Mutations in a minibinder against a Lewinellaceae sorting domain protein

The target was the secretion system C-terminal sorting domain-containing protein from Lewinellaceae.

Target sequence: MFTLLLSLILSTGAPAIELPNPDAEPLITRSVVYDDRIELTVANLEKERTLIRLLDYETEAVHFAQRIDDHNGYTIHLSLEKLPKGRYVISVQKGDTERQQIVKKTDVGIICSGWK

Starting binder sequence: DMAIYRKEMYANDGKKVVRWMGEEIKKILKGSKVEVFDLGGGILEVVVNYKKVMVIMDAFIKDEKGIQRIVLLLIGDPESEAFKKIKKFLDELV

Backbone model:
């Protein structure tokens, strides 16, 4: 079964994952998917103003926005249950640092990209 | 020549997603061969073969609930129509 070995090699061929140094990672984001919901955790906010948005991929319309102040970490739940199938962007912006994740609502559930 | 296009995705049911992707790719590349392998260790692999193109999709299904990792490789001649069609499908996914 060389196919598994090839896939694993290429997966481990991604840059070696350095353990996050909280002082070196300016904005930490993590998504966990449950049905048509996403549990979004953000960390290392340093109590800076942080803007979380769920945007329509095609139109950039804002479906959800929440400002967070005076927190170092925060968890919110984003529901896509009532949204049409399609692509969306989760945007987390701490000052001049922004991270984004593409999410797609499909017939088989929510599929997420990695964070950029 | 040959190119490798790699994509990572995440879902709460990675097994369901890779099986679904295999069927969608089969619709795009009519005549393709779809094979499913249970590799043990919580890994399900779906492989699609079509002429000069191979798509390998591994779902790590023994991972924590709420997030399952999917690693996808699209391998083939990047100038072929089949490769371009599948790359477009993947780019429109996430």
């Amino acid at each position: 079964m060389f196919t598994l070995l090839l896939s694993l090699i290429l997966s481990t061929g991604a840059p070696a994952i350095e353990l996050p140094n909280p002082d070196a990672e300016p904005l930490i984001t993590r998504s966990v998917v449950y049905d048509d919901r996403i549990e979004l955790t953000v960390a290392n906010l340093e109590k800076e103003r942080t803007l979380i948005r769920l945007l329509d991929y095609e139109t950039e319309a804002v479906h959800f926005a929440q400002r967070i102040d005076d927190h170092n970490g925060y968890t919110i739940h984003l529901s896509l249950e009532k949204l049409p199938k399609g692509r969306y962007v989760i945007s987390v912006q701490k000052g001049d640092t922004e991270r984004q994740q593409i999410v797609k609502k499909t017939d088989v559930g929510i599929i997420c990209s990695g964070w950029k | 020549d040959m190119a490798i296009y790699r994509k990572e995705m995440y879902a709460n049911d990675g097994k369901k997603v890779v099986r679904w992707m295999g069927e969608e790719i089969k619709k795009i590349l009519k005549g393709s061969k779809v094979e499913v392998f249970d590799l043990g260790g919580g890994i399900l692999e779906v492989v699609v073969n079509y002429k000069k193109v191979m798509v390998i999709m591994d779902a790590f299904i023994k991972d924590e609930k709420g997030i399952q990792r999917i690693v996808l490789l699209l391998i083939g001649d990047p100038e072929s129509e089949a490769f371009k069609k599948i790359k477009k499908f993947l780019d429109e996914l996430v």

Every structure and every effect on binding described here came from computation, not from experiment.

Mutant 1. Variant p.Ser32Ala gave a predicted affinity loss against the template, meaning the best design so far, here the starting binder. Ser32 sat in a binder loop without steady target contact, yet the mutant could not be placed on the target with confidence. The serine hydroxyl may have supported the loop, but the contacts offered no explanation.

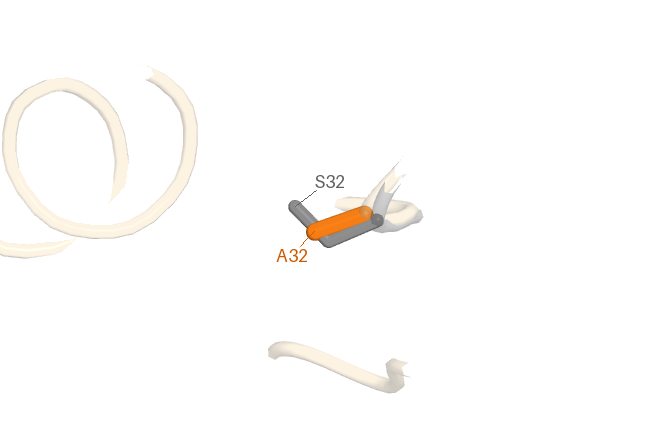
The p.Ser32Ala site, with no target residue near enough to draw; close-ups show old side chains in gray, new ones in orange and target residues in blue. Each close-up shows one of several predicted models, with close polar atoms joined by dashes; the text follows the consensus of the predictions, so the two can differ.

Mutant 2. The mutation p.Phe37Tyr was predicted to be binding-neutral. Phe37, in binder strand 2, had no steady contact with the target, and tyrosine only grazed target Met1. Binder Val47 also came to rest against target Thr3. These additions at the target's N-terminus apparently mattered little, and the template was unchanged.

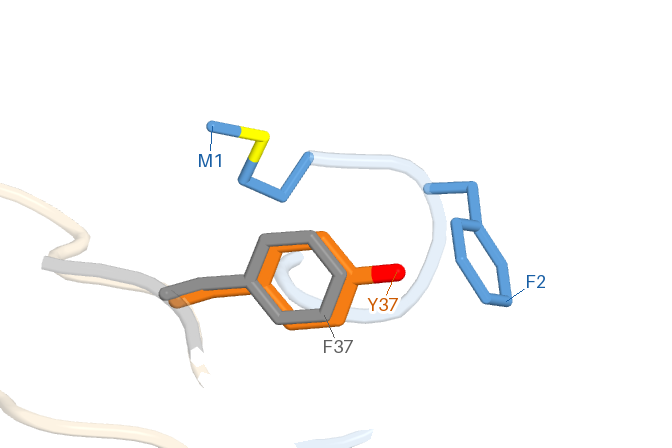
The p.Phe37Tyr site with target Met1 and Phe2.

Mutant 3. The p.Tyr10Ser variant's affinity was estimated to be lower than the template's. Tyr10, in binder strand 1, formed a backbone-to-backbone hydrogen bond with target Cys112 and packed against Cys112, Ser113 and Gly114. With serine, no reliable binding arrangement emerged. Serine could in principle make the same backbone bond, so the missing ring was the likelier cause.

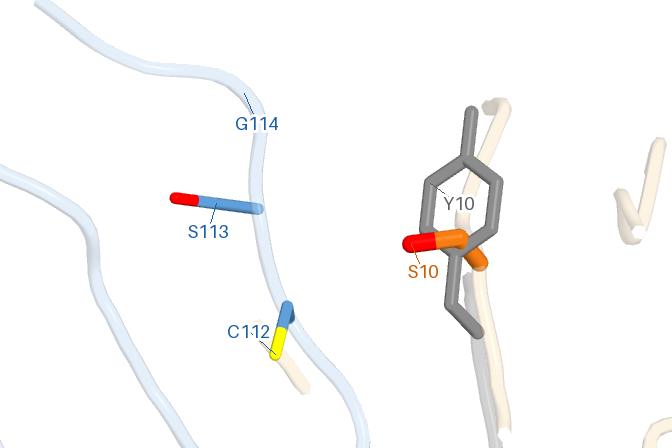
The p.Tyr10Ser site with target Cys112, Ser113 and Gly114.

Mutant 4. Variant p.Leu39Ser produced a predicted loss of affinity. Leu39, in binder strand 2, made no lasting target contact, but the mutant's position on the target became uncertain. Replacing a hydrophobic side chain with a small polar one might have loosened the binder's own packing, although the contacts could not show this.

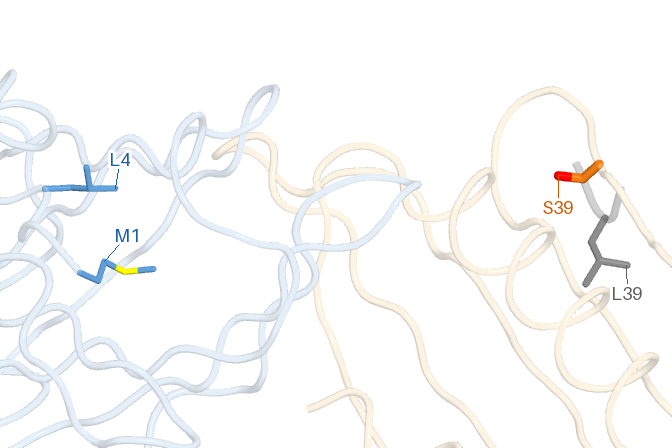
The p.Leu39Ser site with target Met1 and Leu4.

Mutant 5. The mutation p.Lys65Asn was a large predicted gain for binding. Lys65, in a binder loop, had only brushed target Val32, whereas the backbone of Asn65 hydrogen-bonded to target Arg30. The binder also shifted, bringing its Trp20 against target Thr106 and its Ile67 against target Val33. Removing a positive charge near Arg30, or changing the loop's preferred shape, may have allowed this fit. The mutant became the template.

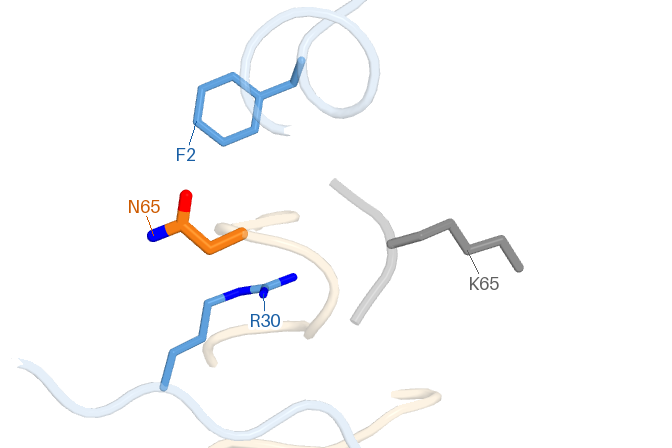
The p.Lys65Asn site with target Phe2 and Arg30, the old binder laid onto the new pose.

Mutant 6. The affinity of the p.Ile67Thr variant was estimated to be far below the template's. Ile67, in binder strand 5, packed against target Val33; threonine kept that contact and added a hydrogen bond to the Val33 backbone. The binder moved, however. Its Asn12 reached target Tyr34 and hydrogen-bonded to Asp35, and its Asn65 met target Val32, while its Tyr10 left target Gly114. The repositioning may have cost more than the new contacts supplied.

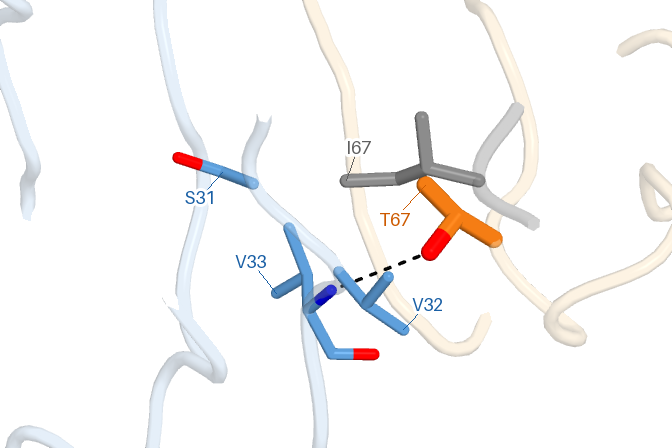
The p.Ile67Thr site with target Ser31, Val32 and Val33.

Mutant 7. The double variant p.Asn12Arg with p.Glu45Arg yielded a predicted affinity gain. In the template, binder loop residue Asn12 scarcely reached target Val33. The longer, positively charged arginine lay against target Tyr34 and formed a salt bridge with Asp35. Position 45, in binder strand 3, had no steady target contact before or after. The salt bridge was a plausible contributor, but this mutant could not separate the two mutations. Both entered the template.

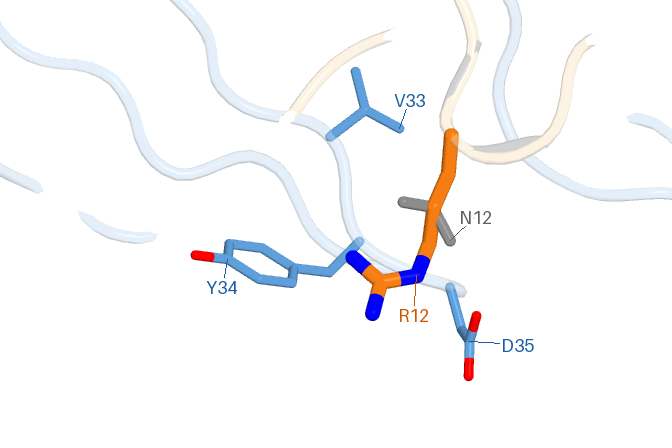
The p.Asn12Arg site with target Val33, Tyr34 and Asp35, the old binder laid onto the new pose.

Mutant 8. The mutation p.Met54Ile was computed to be neutral for binding. Neither methionine nor isoleucine at this position in binder strand 4 engaged the target. A hydrophobic exchange away from the interface seemed to be tolerated, and the template kept Met54.

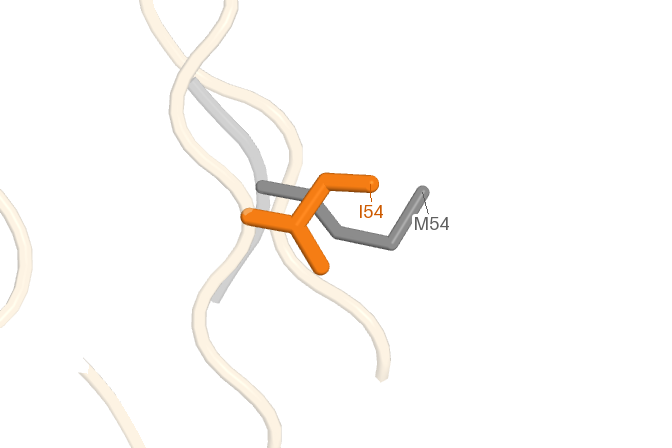
The p.Met54Ile site, with no target residue near enough to draw.

Mutant 9. The p.Val94Thr variant's estimated affinity was close to the template's. Val94, the binder's last residue, packed against target Ile102, Ile111, Cys112 and Ser113. Threonine, similar in shape but with a hydroxyl replacing a methyl group, lost only the contact with Ile102. A small branched side chain therefore appeared sufficient, even when partly polar. Val94 was retained.

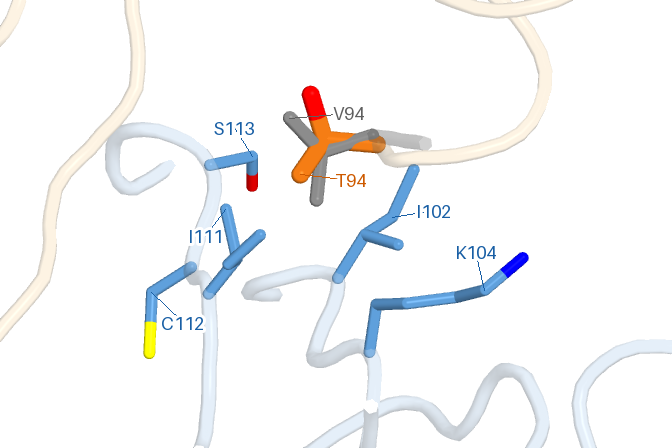
The p.Val94Thr site with target Ile102, Lys104, Ile111, Cys112 and Ser113.

Mutant 10. Variant p.Tyr10Thr showed a predicted affinity loss. Threonine preserved the backbone hydrogen bond between binder strand 1 and target Cys112, but not tyrosine's packing along Cys112, Ser113 and Gly114. Together with mutant 3, this suggested that backbone pairing was not enough and that the broad aromatic ring contributed in its own right.

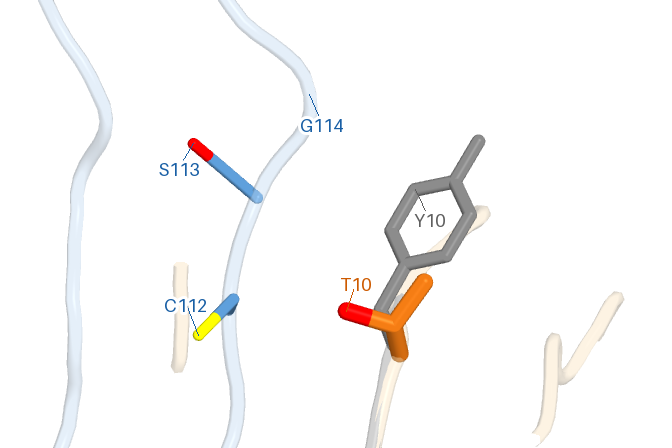
The p.Tyr10Thr site with target Cys112, Ser113 and Gly114.

Mutant 11. The combination of p.Arg12Ile and p.Glu92Asn was a large predicted loss for binding. Isoleucine at binder position 12 gave up the packing on target Tyr34 and the salt bridge with Asp35, leaving a marginal contact with Val33. In binder helix 2, Asn92 kept the backbone hydrogen bond that Glu92 had made to target Lys104. The contacts pointed toward position 12, although removing a negative charge near Lys104 could also have mattered.

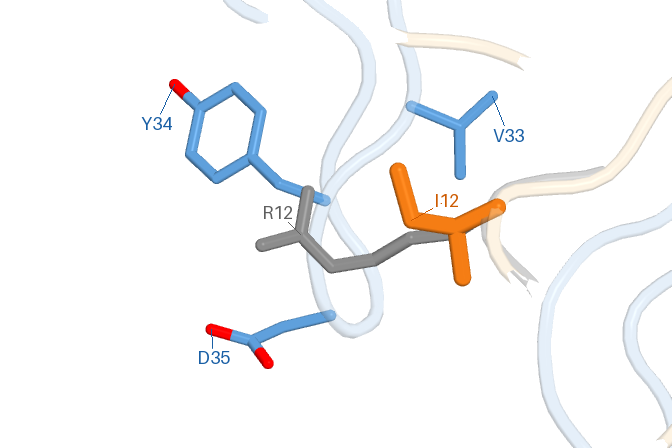
The p.Arg12Ile site with target Val33, Tyr34 and Asp35.

Mutant 12. The p.Arg45Tyr variant was estimated to bind more weakly than the template. Neither side chain at this strand 3 position held a contact with the target, yet the salt bridge from binder Arg12 to target Asp35 disappeared. Arg45 may thus have helped indirectly, through charge or the positioning of nearby side chains. This was further reason not to credit mutant 7 to Arg12 alone.

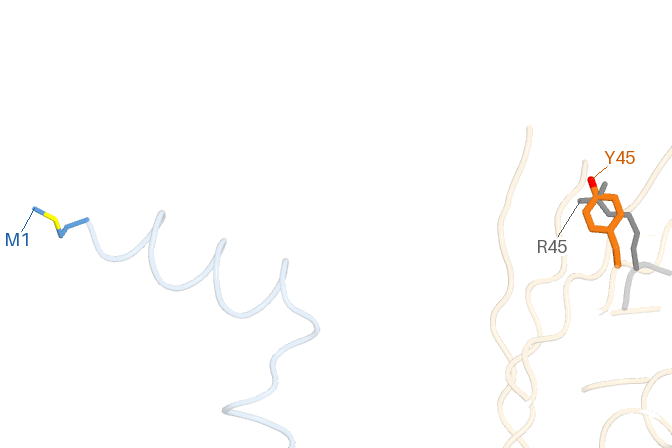
The p.Arg45Tyr site with target Met1.

Mutant 13. The double variant p.Glu64Asp with p.Leu73Thr left predicted affinity about level. Binder positions 64, in strand 4, and 73, in strand 5, lacked steady target contacts with either the old or the new residues. Leu73 had rested on target Leu10 in the starting design, but no longer did so in this template. Neither mutation was carried forward.

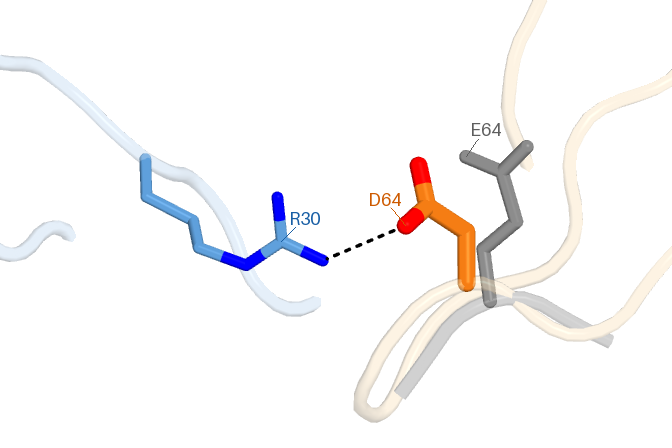
The p.Glu64Asp site with target Arg30.

Mutant 14. The mutation p.Trp20His was predicted to be a large loss for binding. Trp20, in binder helix 1, covered target Thr106 and Val108, while the smaller, more polar histidine reached only Val108. Binder Leu93 also lost its packing on target Lys104, and a new contact between binder Val94 and target Val103 evidently did not compensate. The large indole ring probably both covered this target loop and helped seat the binder's C-terminal end.

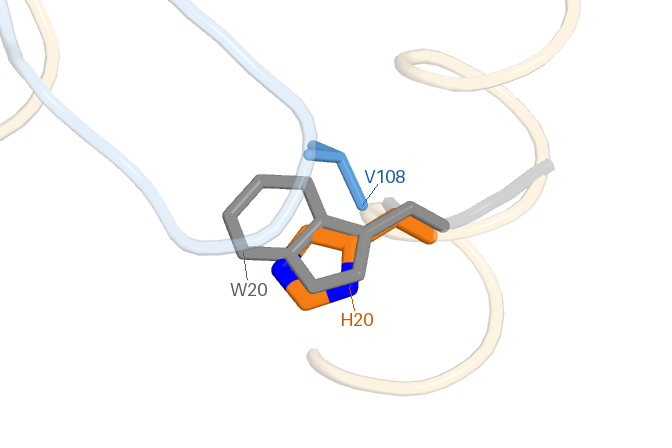
The p.Trp20His site with target Val108, the old binder laid onto the new pose.

Mutant 15. The p.Ile67Thr variant, now made on the template carrying Arg12 and Arg45, had an estimated affinity above that template's. As in mutant 6, threonine packed against target Val33 and hydrogen-bonded to its backbone, but this time the binder stayed in place. The arginines may have steadied the complex enough for the hydroxyl's bond to become a net benefit. The same mutation thus had opposite predicted effects in different backgrounds. Thr67 joined the template.

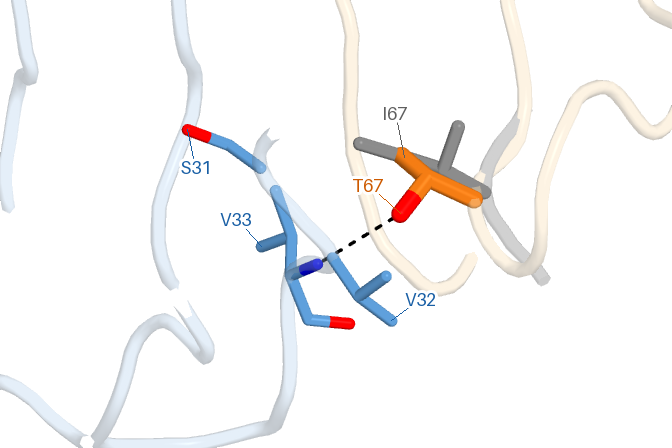
The p.Ile67Thr site with target Ser31, Val32 and Val33.

Mutant 16. The double variant p.Tyr10Glu with p.Leu93Gln brought a predicted drop in affinity. Binder Glu10 kept the backbone bond to target Cys112 but lost the ring's packing from Cys112 to Gly114. Gln93, in binder helix 2, lay against target Lys104 as leucine had and added a hydrogen bond to it. Binder Glu24 also came close to target Asp107, a potentially repulsive pairing. The result agreed with the other replacements of Tyr10, but the effect of Gln93 was not isolated.

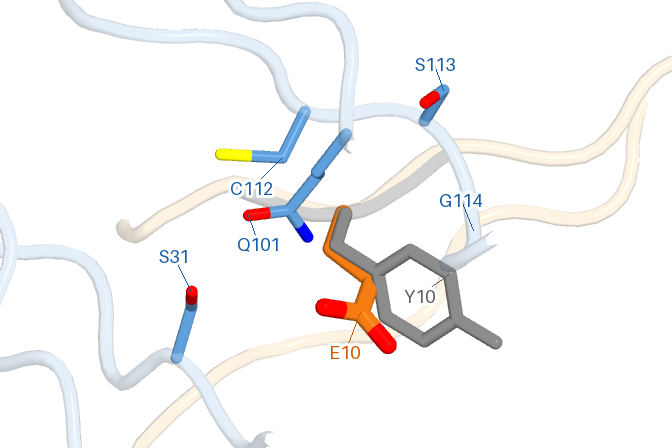
The p.Tyr10Glu site with target Ser31, Gln101, Cys112, Ser113 and Gly114.

Mutant 17. The pair p.Lys16Tyr and p.Leu93Tyr amounted to a large predicted loss for binding. Tyr16, in binder helix 1, packed against target Val108 as lysine had. Tyr93 kept leucine's contact with target Lys104 and extended to Thr106 and Ile111. These contacts did not account for the outcome. Crowding by the rings or removal of the lysine's charge was possible, but neither mutation could be blamed individually.

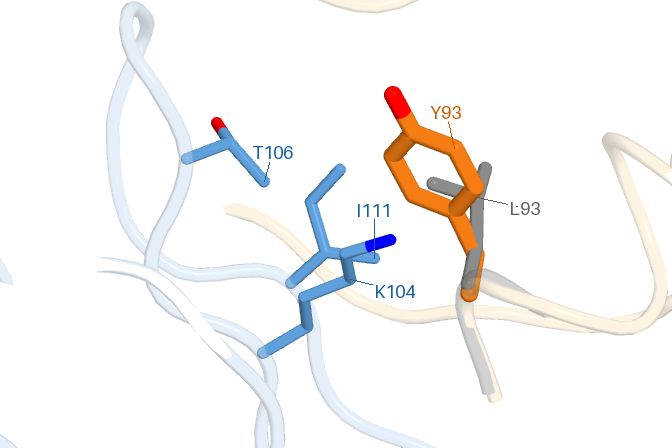
The p.Leu93Tyr site with target Lys104, Thr106 and Ile111.

The best design overall was mutant 15, which carried p.Asn12Arg, p.Glu45Arg, p.Lys65Asn and p.Ile67Thr. Its interface was modelled with confidence, and its predicted binding was far better than that of the starting design.

Final binder sequence: DMAIYRKEMYARDGKKVVRWMGEEIKKILKGSKVEVFDLGGGILRVVVNYKKVMVIMDAFIKDENGTQRIVLLLIGDPESEAFKKIKKFLDELV

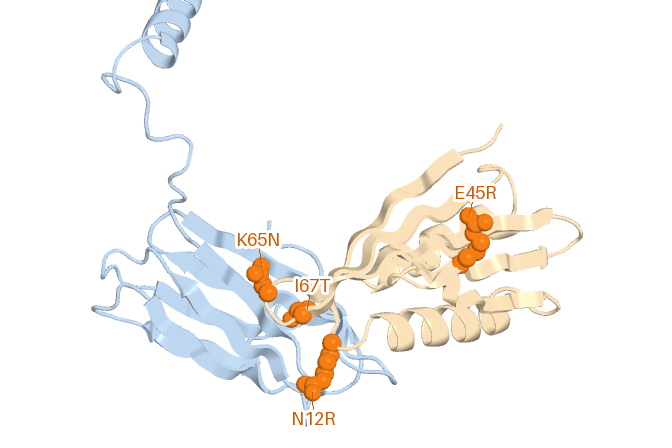
The whole final complex, with the target in pale blue, the binder in pale orange and side chains that differ from the start as orange spheres.

The predictions favored a binder that held two regions of this target. Near the target's C-terminus, they favored the aromatic Tyr10 along target Cys112 to Gly114, supported by backbone pairing, and the bulky Trp20 over target Thr106 and Val108. Binder position 94 accepted a small branched residue, valine or threonine. Binder Met9 and Val17 against target Ile111, Lys16 against Val108, and Glu92 and Leu93 at Lys104 completed this surface, though none was tested alone.

At target Val33 to Asp35, the predictions favored a long, positive side chain at binder position 12, accompanied by Arg45. With those arginines present, they favored threonine at 67 to bond with the Val33 backbone. Asparagine was preferred to lysine at 65, perhaps for how it positioned the binder, since its bond to target Arg30 was not among the final contacts.

The predictions argued against small or acidic residues at binder position 10, histidine at 20, isoleucine at 12 together with asparagine at 92, and paired tyrosines at 16 and 93. They also disfavored p.Ser32Ala, p.Leu39Ser and p.Arg45Tyr, although those binder positions had no steady target contact. Added contacts alone did not ensure a predicted gain; the favored designs added them while preserving the packing of Tyr10 and Trp20.